Substitutions in a nanobody against ribosome hibernation-promoting factor

Target sequence: MDVTDALRDYVGEKLSRLERHFDKITNVQVIMEVEKLKQKIEATLRIAGGEIVANAEHEDMYAAIDLLIDKLDRQ

Starting nanobody sequence: QVQLVESGGGLVQAGGSLRLSCAASESLSSFADLGWFRQAPGPEREFVATIAWSLNAQYYRNSVKGRFTISRDNAKNTVYLQMNNMKPEDTAVYYCAARGPRDRGSGPSYKYWGQGTQVTVSS

Computed backbone of the complex, before any changes:
Amino acid sequence: MDVTDALRDYVGEKLSRLERHFDKITNVQVIMEVEKLKQKIEATLRIAGGEIVANAEHEDMYAAIDLLIDKLDRQ
Amino acid sequence: QVQLVESGGGLVQAGGSLRLSCAASESLSSFADLGWFRQAPGPEREFVATIAWSLNAQYYRNSVKGRFTISRDNAKNTVYLQMNNMKPEDTAVYYCAARGPRDRGSGPSYKYWGQGTQVTVSS
């Protein structure tokens, strides 16, 4: 199973809502890996104060994305 | 009618570099995202990288992490894929694709496709 546009849309939507917690996100880089038993996601956000990096994995990619967003939100 | 024109494909030695270009017939701001897909001999095209208008977000498949970089030049209506440290498994026809904001979550997601450009990496 490949990285789908629905998965990328889900990430984009969550990051856009998260944006209100950060001062001026200027760049976002997302690395996605879809494997049979393990879904991985990594995001790097460039903000006014530097860079924020988080990663997560789960059996389900949507769950991995939710975990990632929670980690970014806590920073 | 939206047109996407790829260029920059060719033959390269393993470890080498190529830069693909995709010129769009209209402003890149008209699309939710644009990017690159590739097809090796086999049944399916695979996602390589896309760049979204929102947040300037770049999405990559894991296998190209640190080797490929997607970028855009809004003044030239062009998206680029810089491919470094290329490997034989990168050999494929590379397609530029784009979708608009109204295309998200309905029907075929990418409505606009280029003709494809062959990239061949020899060992």
């Amino acid at each position: 199973m490949d990285v789908t546009d629905a998965l990328r849309d889900y990430v984009g939507e969550k990051l856009s809502r998260l944006e209100r917690h950060f001062d001026k996100i200027t760049n976002v880089q997302v690395i996605m890996e879809v494997e049979k038993l393990k879904q991985k996601i990594e995001a790097t956000l460039r903000i006014a104060g530097g860079e924020i990096v988080a990663n997560a994995e789960h059996e389900d990619m949507y769950a991995a994305i939710d975990l990632l967003i929670d980690k970014l939100d806590r920073q | 009618q939206v047109q996407l024109v790829e260029s920059g494909g060719g033959l390269v030695q393993a470890g080498g570099s190529l830069r693909l270009s995709c010129a769009a017939s209209e402003s890149l701001s008209s699309f939710a995202d644009l990017g690159w897909f590739r097809q090796a001999p086999g049944p399916e095209r695979e996602f390589v990288a896309t760049i979204a208008w929102s947040l300037n977000a770049q999405y990559y498949r894991n296998s190209v992490k640190g080797r490929f970089t997607i970028s855009r030049d809004n003044a030239k209506n062009t998206v680029y894929l810089q491919m470094n440290n290329m490997k034989p498994e990168d050999t494929a026809v590379y397609y530029c694709a784009a979708r608009g904001p109204r295309d998200r979550g309905s029907g075929p997601s990418y409505k606009y496709w280029g003709q494809g450009t062959q990239v061949t990496v020899s060992s």

The target is a ribosome hibernation-promoting factor of the HPF/YfiA family from Gammaproteobacteria, possibly one domain of it. Numbering runs sequentially along each chain, without an antibody scheme. Every structure and binding effect here is computed rather than measured.

The site combines a helical face, from target T4 to E19, with a strand from target T26 to E33. Binder residues 58 to 62, running from CDR2 into the framework, pair with that strand through backbone hydrogen bonds, while CDR3 meets target D5, R8 and D9. Each trial modifies the parent, the best design so far.

Q: Binder R99 in CDR3 forms a salt bridge with target D9 but lies near the like-charged target R8. How does R to N at position 99 affect affinity?

A: Predicted affinity decreases. N99 hydrogen bonds to target D5, and the salt bridge is gone. That attraction is probably worth more than relief from the repulsion.

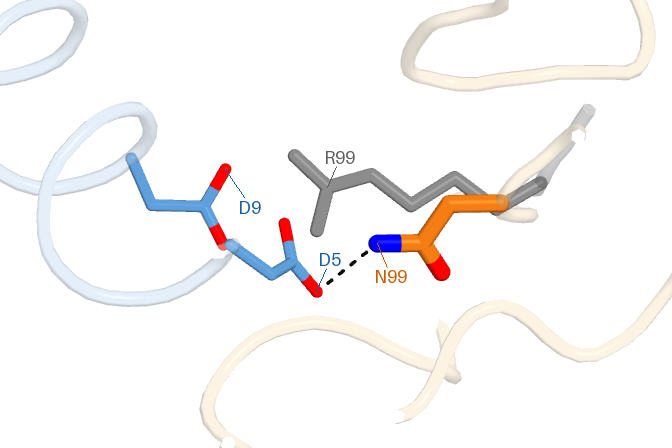
R to N at position 99, with the old side chain gray, the new one orange, and target D5 and D9 blue. These views use one predicted model apiece and draw its polar contacts as dashes; the text follows the consensus of the predictions, so the two can differ.

Q: Binder N56 in CDR2 grazes target N27 and V28, and R99 pairs with target D9. Would N to D at position 56, with R to F at position 99, hurt binding?

A: Yes, it is predicted to hurt badly. No reliable pose emerges, so contacts cannot explain the loss or divide the blame.

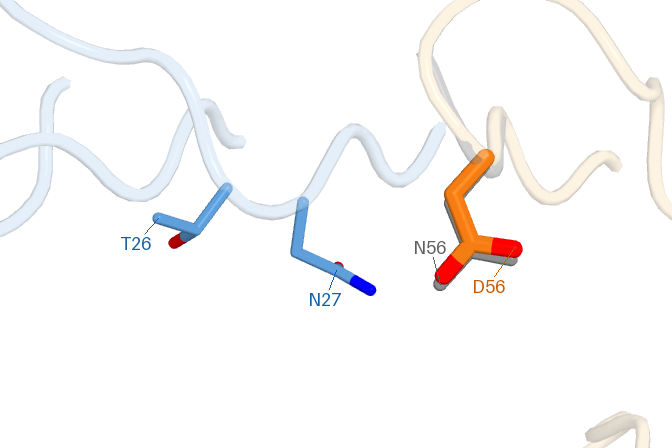
N to D at position 56, with target T26 and N27.

Q: In CDR2, binder A57 rests on target V28, and binder Q58 hydrogen bonds to target N27. Briefly, what do A to I at position 57 and Q to E at position 58 do to binding?

A: Little, by prediction, so the parent stays. I57 reaches target L15 and E58 adds a hydrogen bond to target Q29, but binder L55 loses its packing against target V28. Gains and losses may cancel.

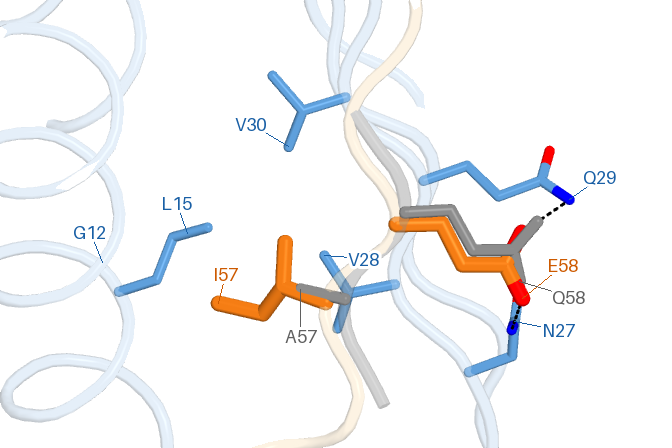
A to I at position 57 and Q to E at position 58, with target L15, N27, V28 and Q29.

Q: Binder Y59 in CDR2 lies against target R8, V11 and V30. In your opinion, does Y to F at position 59 push affinity up or down?

A: Down, in the model. F59 keeps the same packing partners, while binder F47 loses a backbone hydrogen bond to target D2. The hydroxyl seems to matter, perhaps because it can reach the backbone of target R8, to which Y59 bonds in some variants.

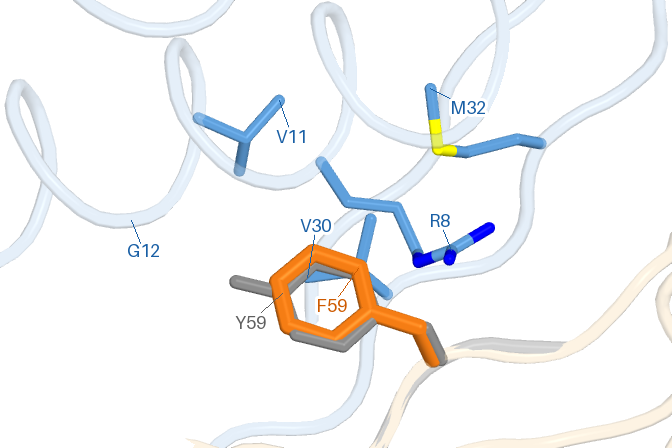
Y to F at position 59, with target R8, V11, G12 and V30.

Q: Binder L55 in CDR2 nestles among target L15, E19 and V28, and binder S109 in CDR3 hydrogen bonds to target D5. With L to E at position 55 and S to K at position 109, does the variant bind less well than the parent?

A: Yes, it is predicted to bind less well. Both new side chains make only glancing contact. A carboxylate probably suits neither the hydrophobic patch nor target E19, though the lost bond to target D5 may also count.

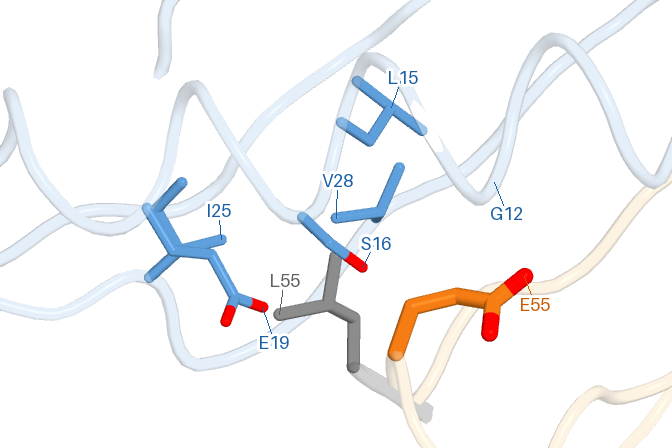
L to E at position 55, with target L15, E19 and V28.

Q: Take that same leucine, against target L15, E19 and V28. Does L to V at position 55 alone make a poorer binder?

A: Yes, a far poorer one, as computed. V55 still meets target E19 and V28 but no longer packs against target L15. Hydrophobicity is apparently insufficient without leucine's reach.

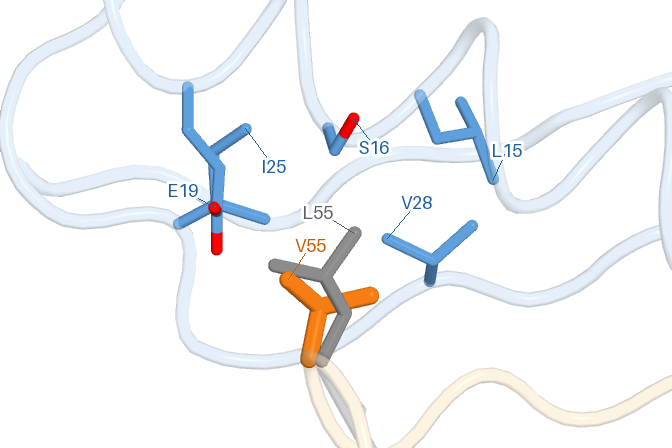
L to V at position 55, with target L15, E19 and V28.

Q: Binder N56 brushes target N27 and V28, while binder Q58 bonds to target N27 and the strand backbone. How would you evaluate N to F at position 56 with Q to W at position 58?

A: Predicted affinity decreases sharply, and the complex cannot be modelled with confidence. Two large rings might disturb the strand pairing, but that is conjecture.

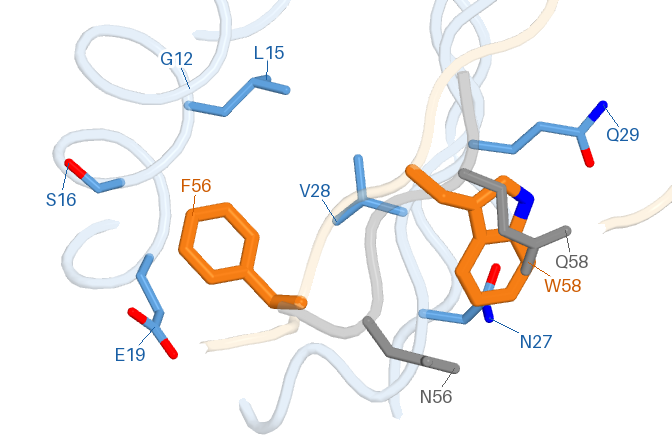
N to F at position 56 and Q to W at position 58, with target N27, V28 and Q29.

Q: Binder T50 in CDR2 hydrogen bonds to target R8, as binder S109 does to target D5. Would T to I at position 50 and S to L at position 109 hurt how the binder sticks?

A: Yes, the expected harm is large. Both bonds vanish, L109 settles against target M1, and binder F47 and R61 lose their bonds to target D2. Nonpolar replacements seem ill suited to this charged surface, though neither is tested alone.

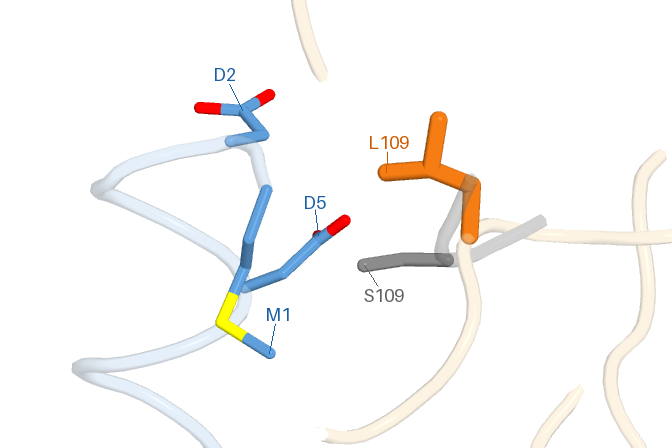
S to L at position 109, with target M1, D2 and D5.

Q: Binder G105 in CDR3 only skims target D9. Briefly: G to P at position 105 and binding?

A: No real effect is predicted, and the substitution is not kept. P105 makes no lasting target contact, which may be why its rigid ring is tolerated.

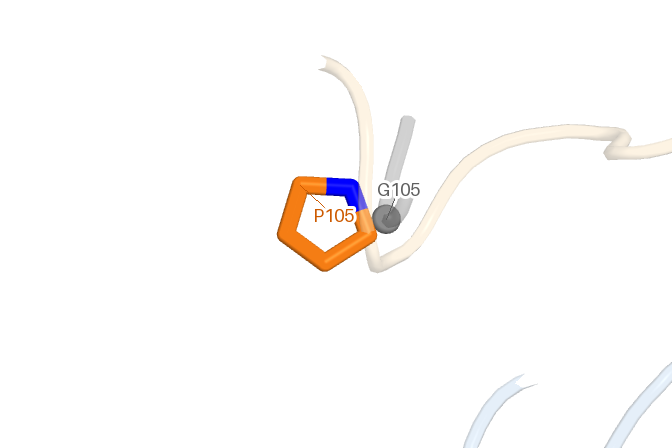
G to P at position 105, with no target residue near enough to draw.

Q: Binder R99 pairs with target D9, and binder S109 bonds to target D5. Would you say R to T at position 99 and S to G at position 109 move affinity up or down?

A: Down, by prediction. G109 holds target D5 through a backbone hydrogen bond, but T99 gives up the salt bridge. A new bridge from binder D33 to target R8 apparently cannot compensate. As with asparagine, the missing charge at position 99 is the likely cost.

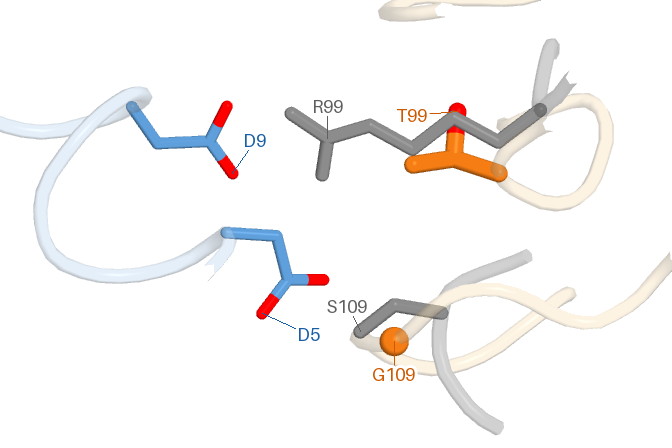
R to T at position 99 and S to G at position 109, with target D5 and D9.

Q: In CDR2, binder S54 lightly touches target S16, as binder N56 does target N27 and V28. With S to G at position 54 and N to E at position 56, does the nanobody bind less well?

A: Yes, far less well in the model. Neither new residue makes firm contact, binder L55 slips off target L15, and binder Q58 loses its bond to target N27. The pair may reshape the loop that positions these neighbours.

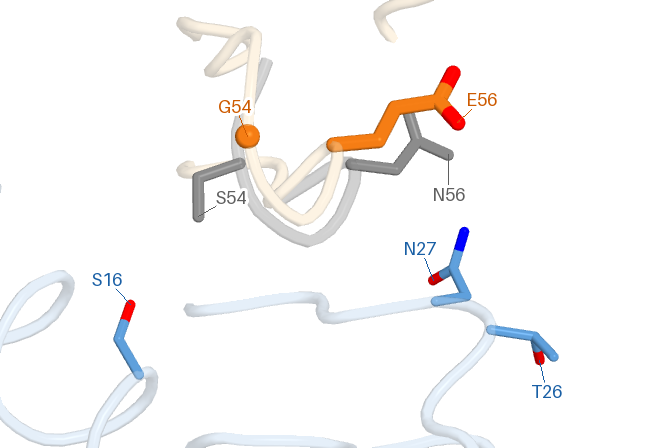
S to G at position 54 and N to E at position 56, with target S16, T26 and N27.

Q: Binder Q58 bonds to target N27, and binder R99 sits by target R8 and D9. Do Q to E at position 58 and R to K at position 99 make a poorer binder?

A: No, a better one is predicted, and it becomes the parent. E58 keeps the strand pairing and adds packing and a hydrogen bond with target Q29. K99 keeps the bridge to target D9 without crowding target R8. Binder L55 gains target I25, and binder N56 bonds to target T26 and N27. Less repulsion and a closer strand fit could both contribute.

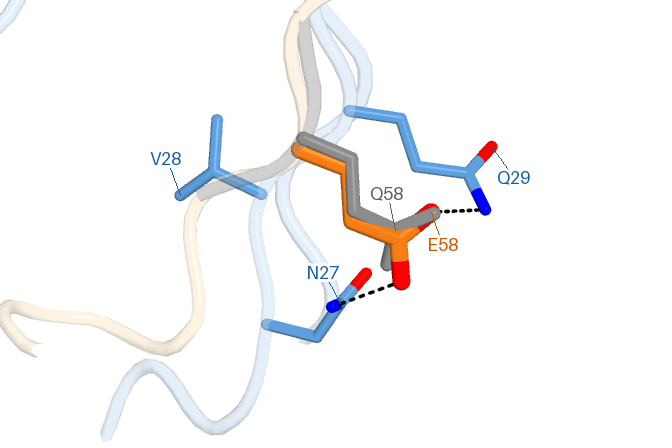
Q to E at position 58, with target N27, V28 and Q29.

Q: In this parent, binder T50 only grazes target R8. What is the effect of T to R at position 50 on affinity?

A: Computed affinity decreases greatly. R50 bridges to target D9 and bonds to the backbone of target R8, but presses against that residue's positive charge. Binder F47 loses target D2 and V3, and binder Y60 loses its backbone bond to target M32. Bulk and repulsion probably pry the interface loose.

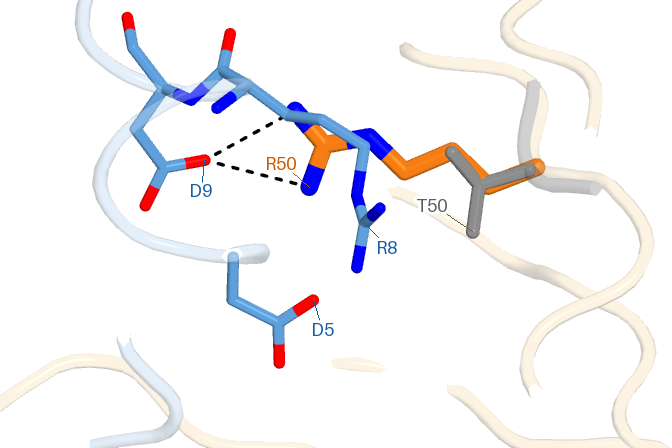
T to R at position 50, with target D5, R8 and D9.

Q: Binder G100 and R104 in CDR3 have no persistent target contact in this parent. Would G to P at position 100 and R to K at position 104 hurt binding?

A: No, the prediction is about level, so the parent stands. Neither new residue engages the target. Binder K99 gains a bridge to target D5, perhaps offsetting the bonds that binder F47 and R61 lose to target D2.

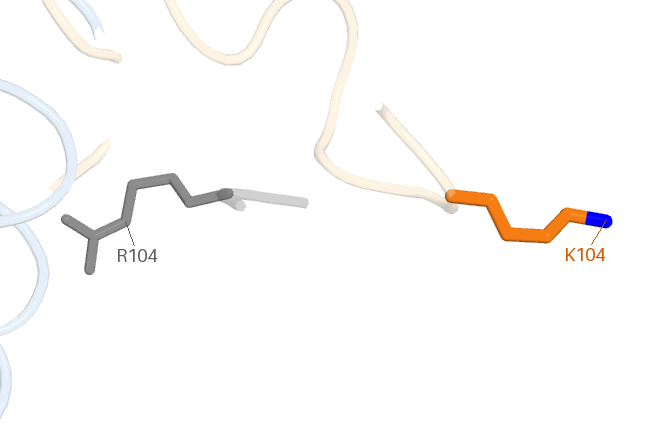
R to K at position 104, with the old binder laid onto the new pose and no target residue near enough to draw.

Q: Binder A57 now just brushes target V28, and binder E58 bonds to target N27 and Q29. Briefly: A to W at position 57, E to Y at position 58, and binding?

A: They are predicted to impair it severely. There is no trustworthy pose to inspect, so crowding along the strand is only a guess.

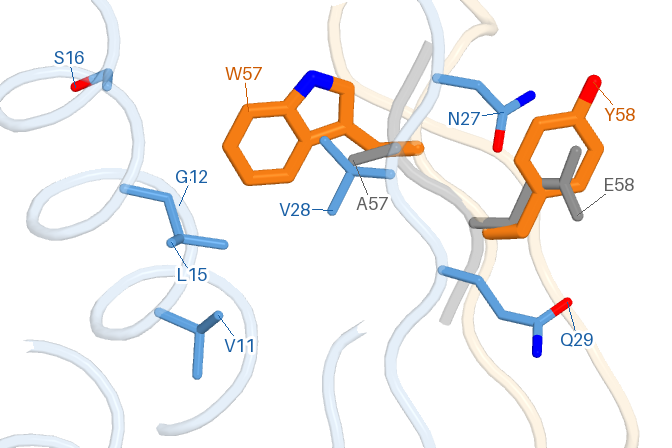
A to W at position 57 and E to Y at position 58, with target L15, N27, V28 and Q29.

Q: Binder A57 has that slight contact with target V28, while binder S109 rests on and bonds to target D5. Do you think A to T at position 57 and S to G at position 109 push affinity up or down?

A: Up, in the model, and both are carried forward. T57 packs against target V28, G109 makes a backbone hydrogen bond to target D5, and binder K99 adds a bridge to that aspartate. Threonine may fill a small gap while glycine lets CDR3 settle, but their shares are unknown.

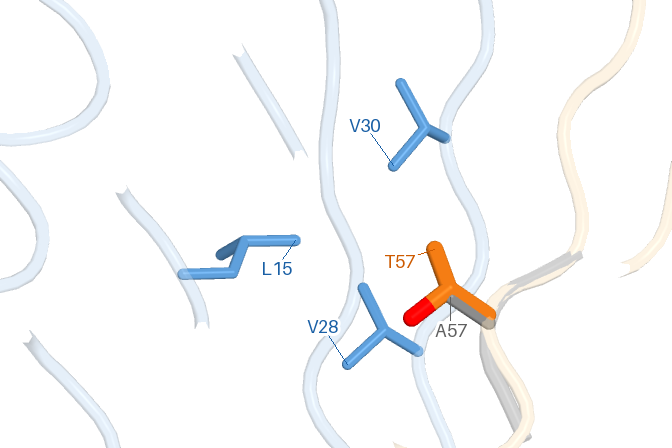
A to T at position 57, with target L15, V28 and V30.

Q: Binder N56 bonds to target T26 and N27, and binder E58 to target N27 and Q29. With N to S at position 56 and E to Y at position 58, does the variant bind less well?

A: Yes, less well by prediction. Both new residues pair with the strand backbone, but the bonds just named disappear, and binder L55 loses target V28. Backbone pairing probably benefits from polar side chains that fit alongside it.

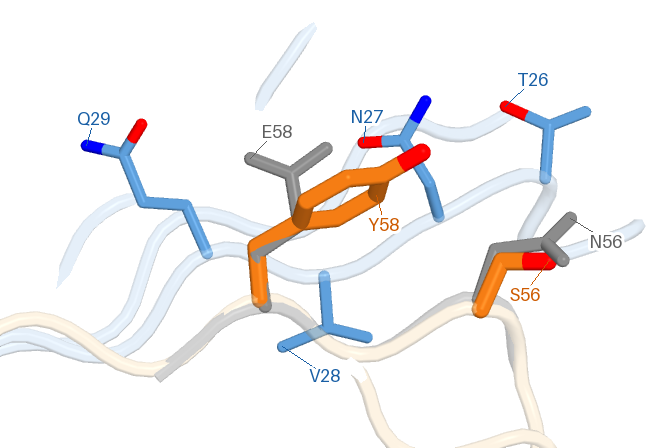
N to S at position 56 and E to Y at position 58, with target T26, N27, V28 and Q29.

Q: Binder S54 scarcely reaches target S16. Does S to Y at position 54 make a poorer binder than the parent?

A: No, a roughly equivalent one is predicted, and the parent stays. Y54 lies against target S16 and E19 and hydrogen bonds to the latter, while binder Y59 loses a bond to the backbone of target G12. The added contacts may merely repay that loss.

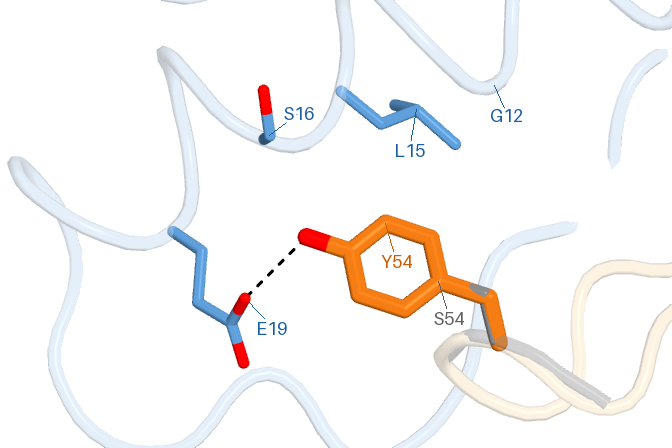
S to Y at position 54, with target G12, L15, S16 and E19.

Q: Binder Y110 in CDR3 leans on target D5 and hydrogen bonds to target R8. What does Y to F at position 110 do to affinity?

A: Predicted affinity increases, and the substitution is kept. F110 stays against target D5 but loses the hydrogen bond, and binder D33 comes near the like-charged target D9. These contacts do not explain the gain.

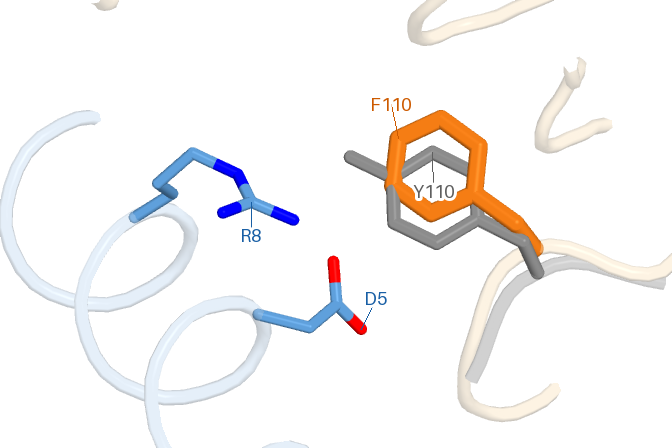
Y to F at position 110, with target D5 and R8.

The best design overall differs from the start by carrying T57, E58, K99, G109 and F110. It is predicted to bind far better, with a confidently modelled interface.

Its sequence: QVQLVESGGGLVQAGGSLRLSCAASESLSSFADLGWFRQAPGPEREFVATIAWSLNTEYYRNSVKGRFTISRDNAKNTVYLQMNNMKPEDTAVYYCAAKGPRDRGSGPGFKYWGQGTQVTVSS

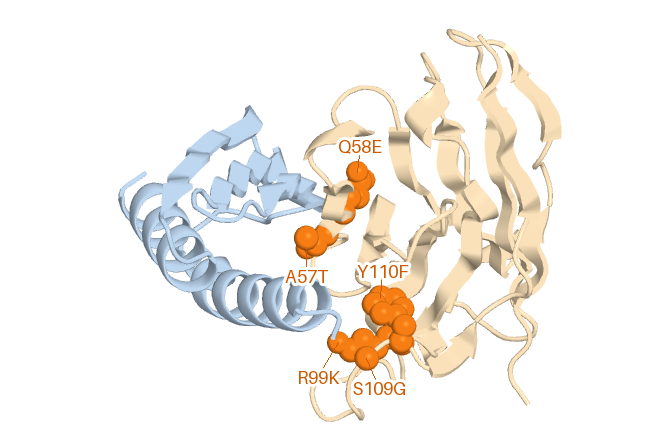
The whole final complex, with the target pale blue, the binder pale orange, and side chains that differ from the start as orange spheres.

So what does this target want? The predictions favor a binder that extends its strand, with binder N56, E58, Y60 and N62 pairing with the backbone of target V28, V30 and M32, and binder K65 bridging to target E42. Along that stretch they favor asparagine at position 56, a modest side chain such as threonine at 57, and glutamate at 58 to bond with target N27 and Q29. Between strand and helix, they favor leucine at 55, long enough to reach target L15, and tyrosine at 59 with its hydroxyl intact.

At the charged end of the helix, they favor a positive residue at binder position 99, with lysine meeting target D5 and D9, a small residue at 109, and phenylalanine over tyrosine at 110. They disfavor shortening L55, removing the charge at 99 and placing arginine at 50. Acidic residues at 55 or 56, aromatic residues at 58 and long side chains at 109 also look unpromising, although each appears only alongside another substitution.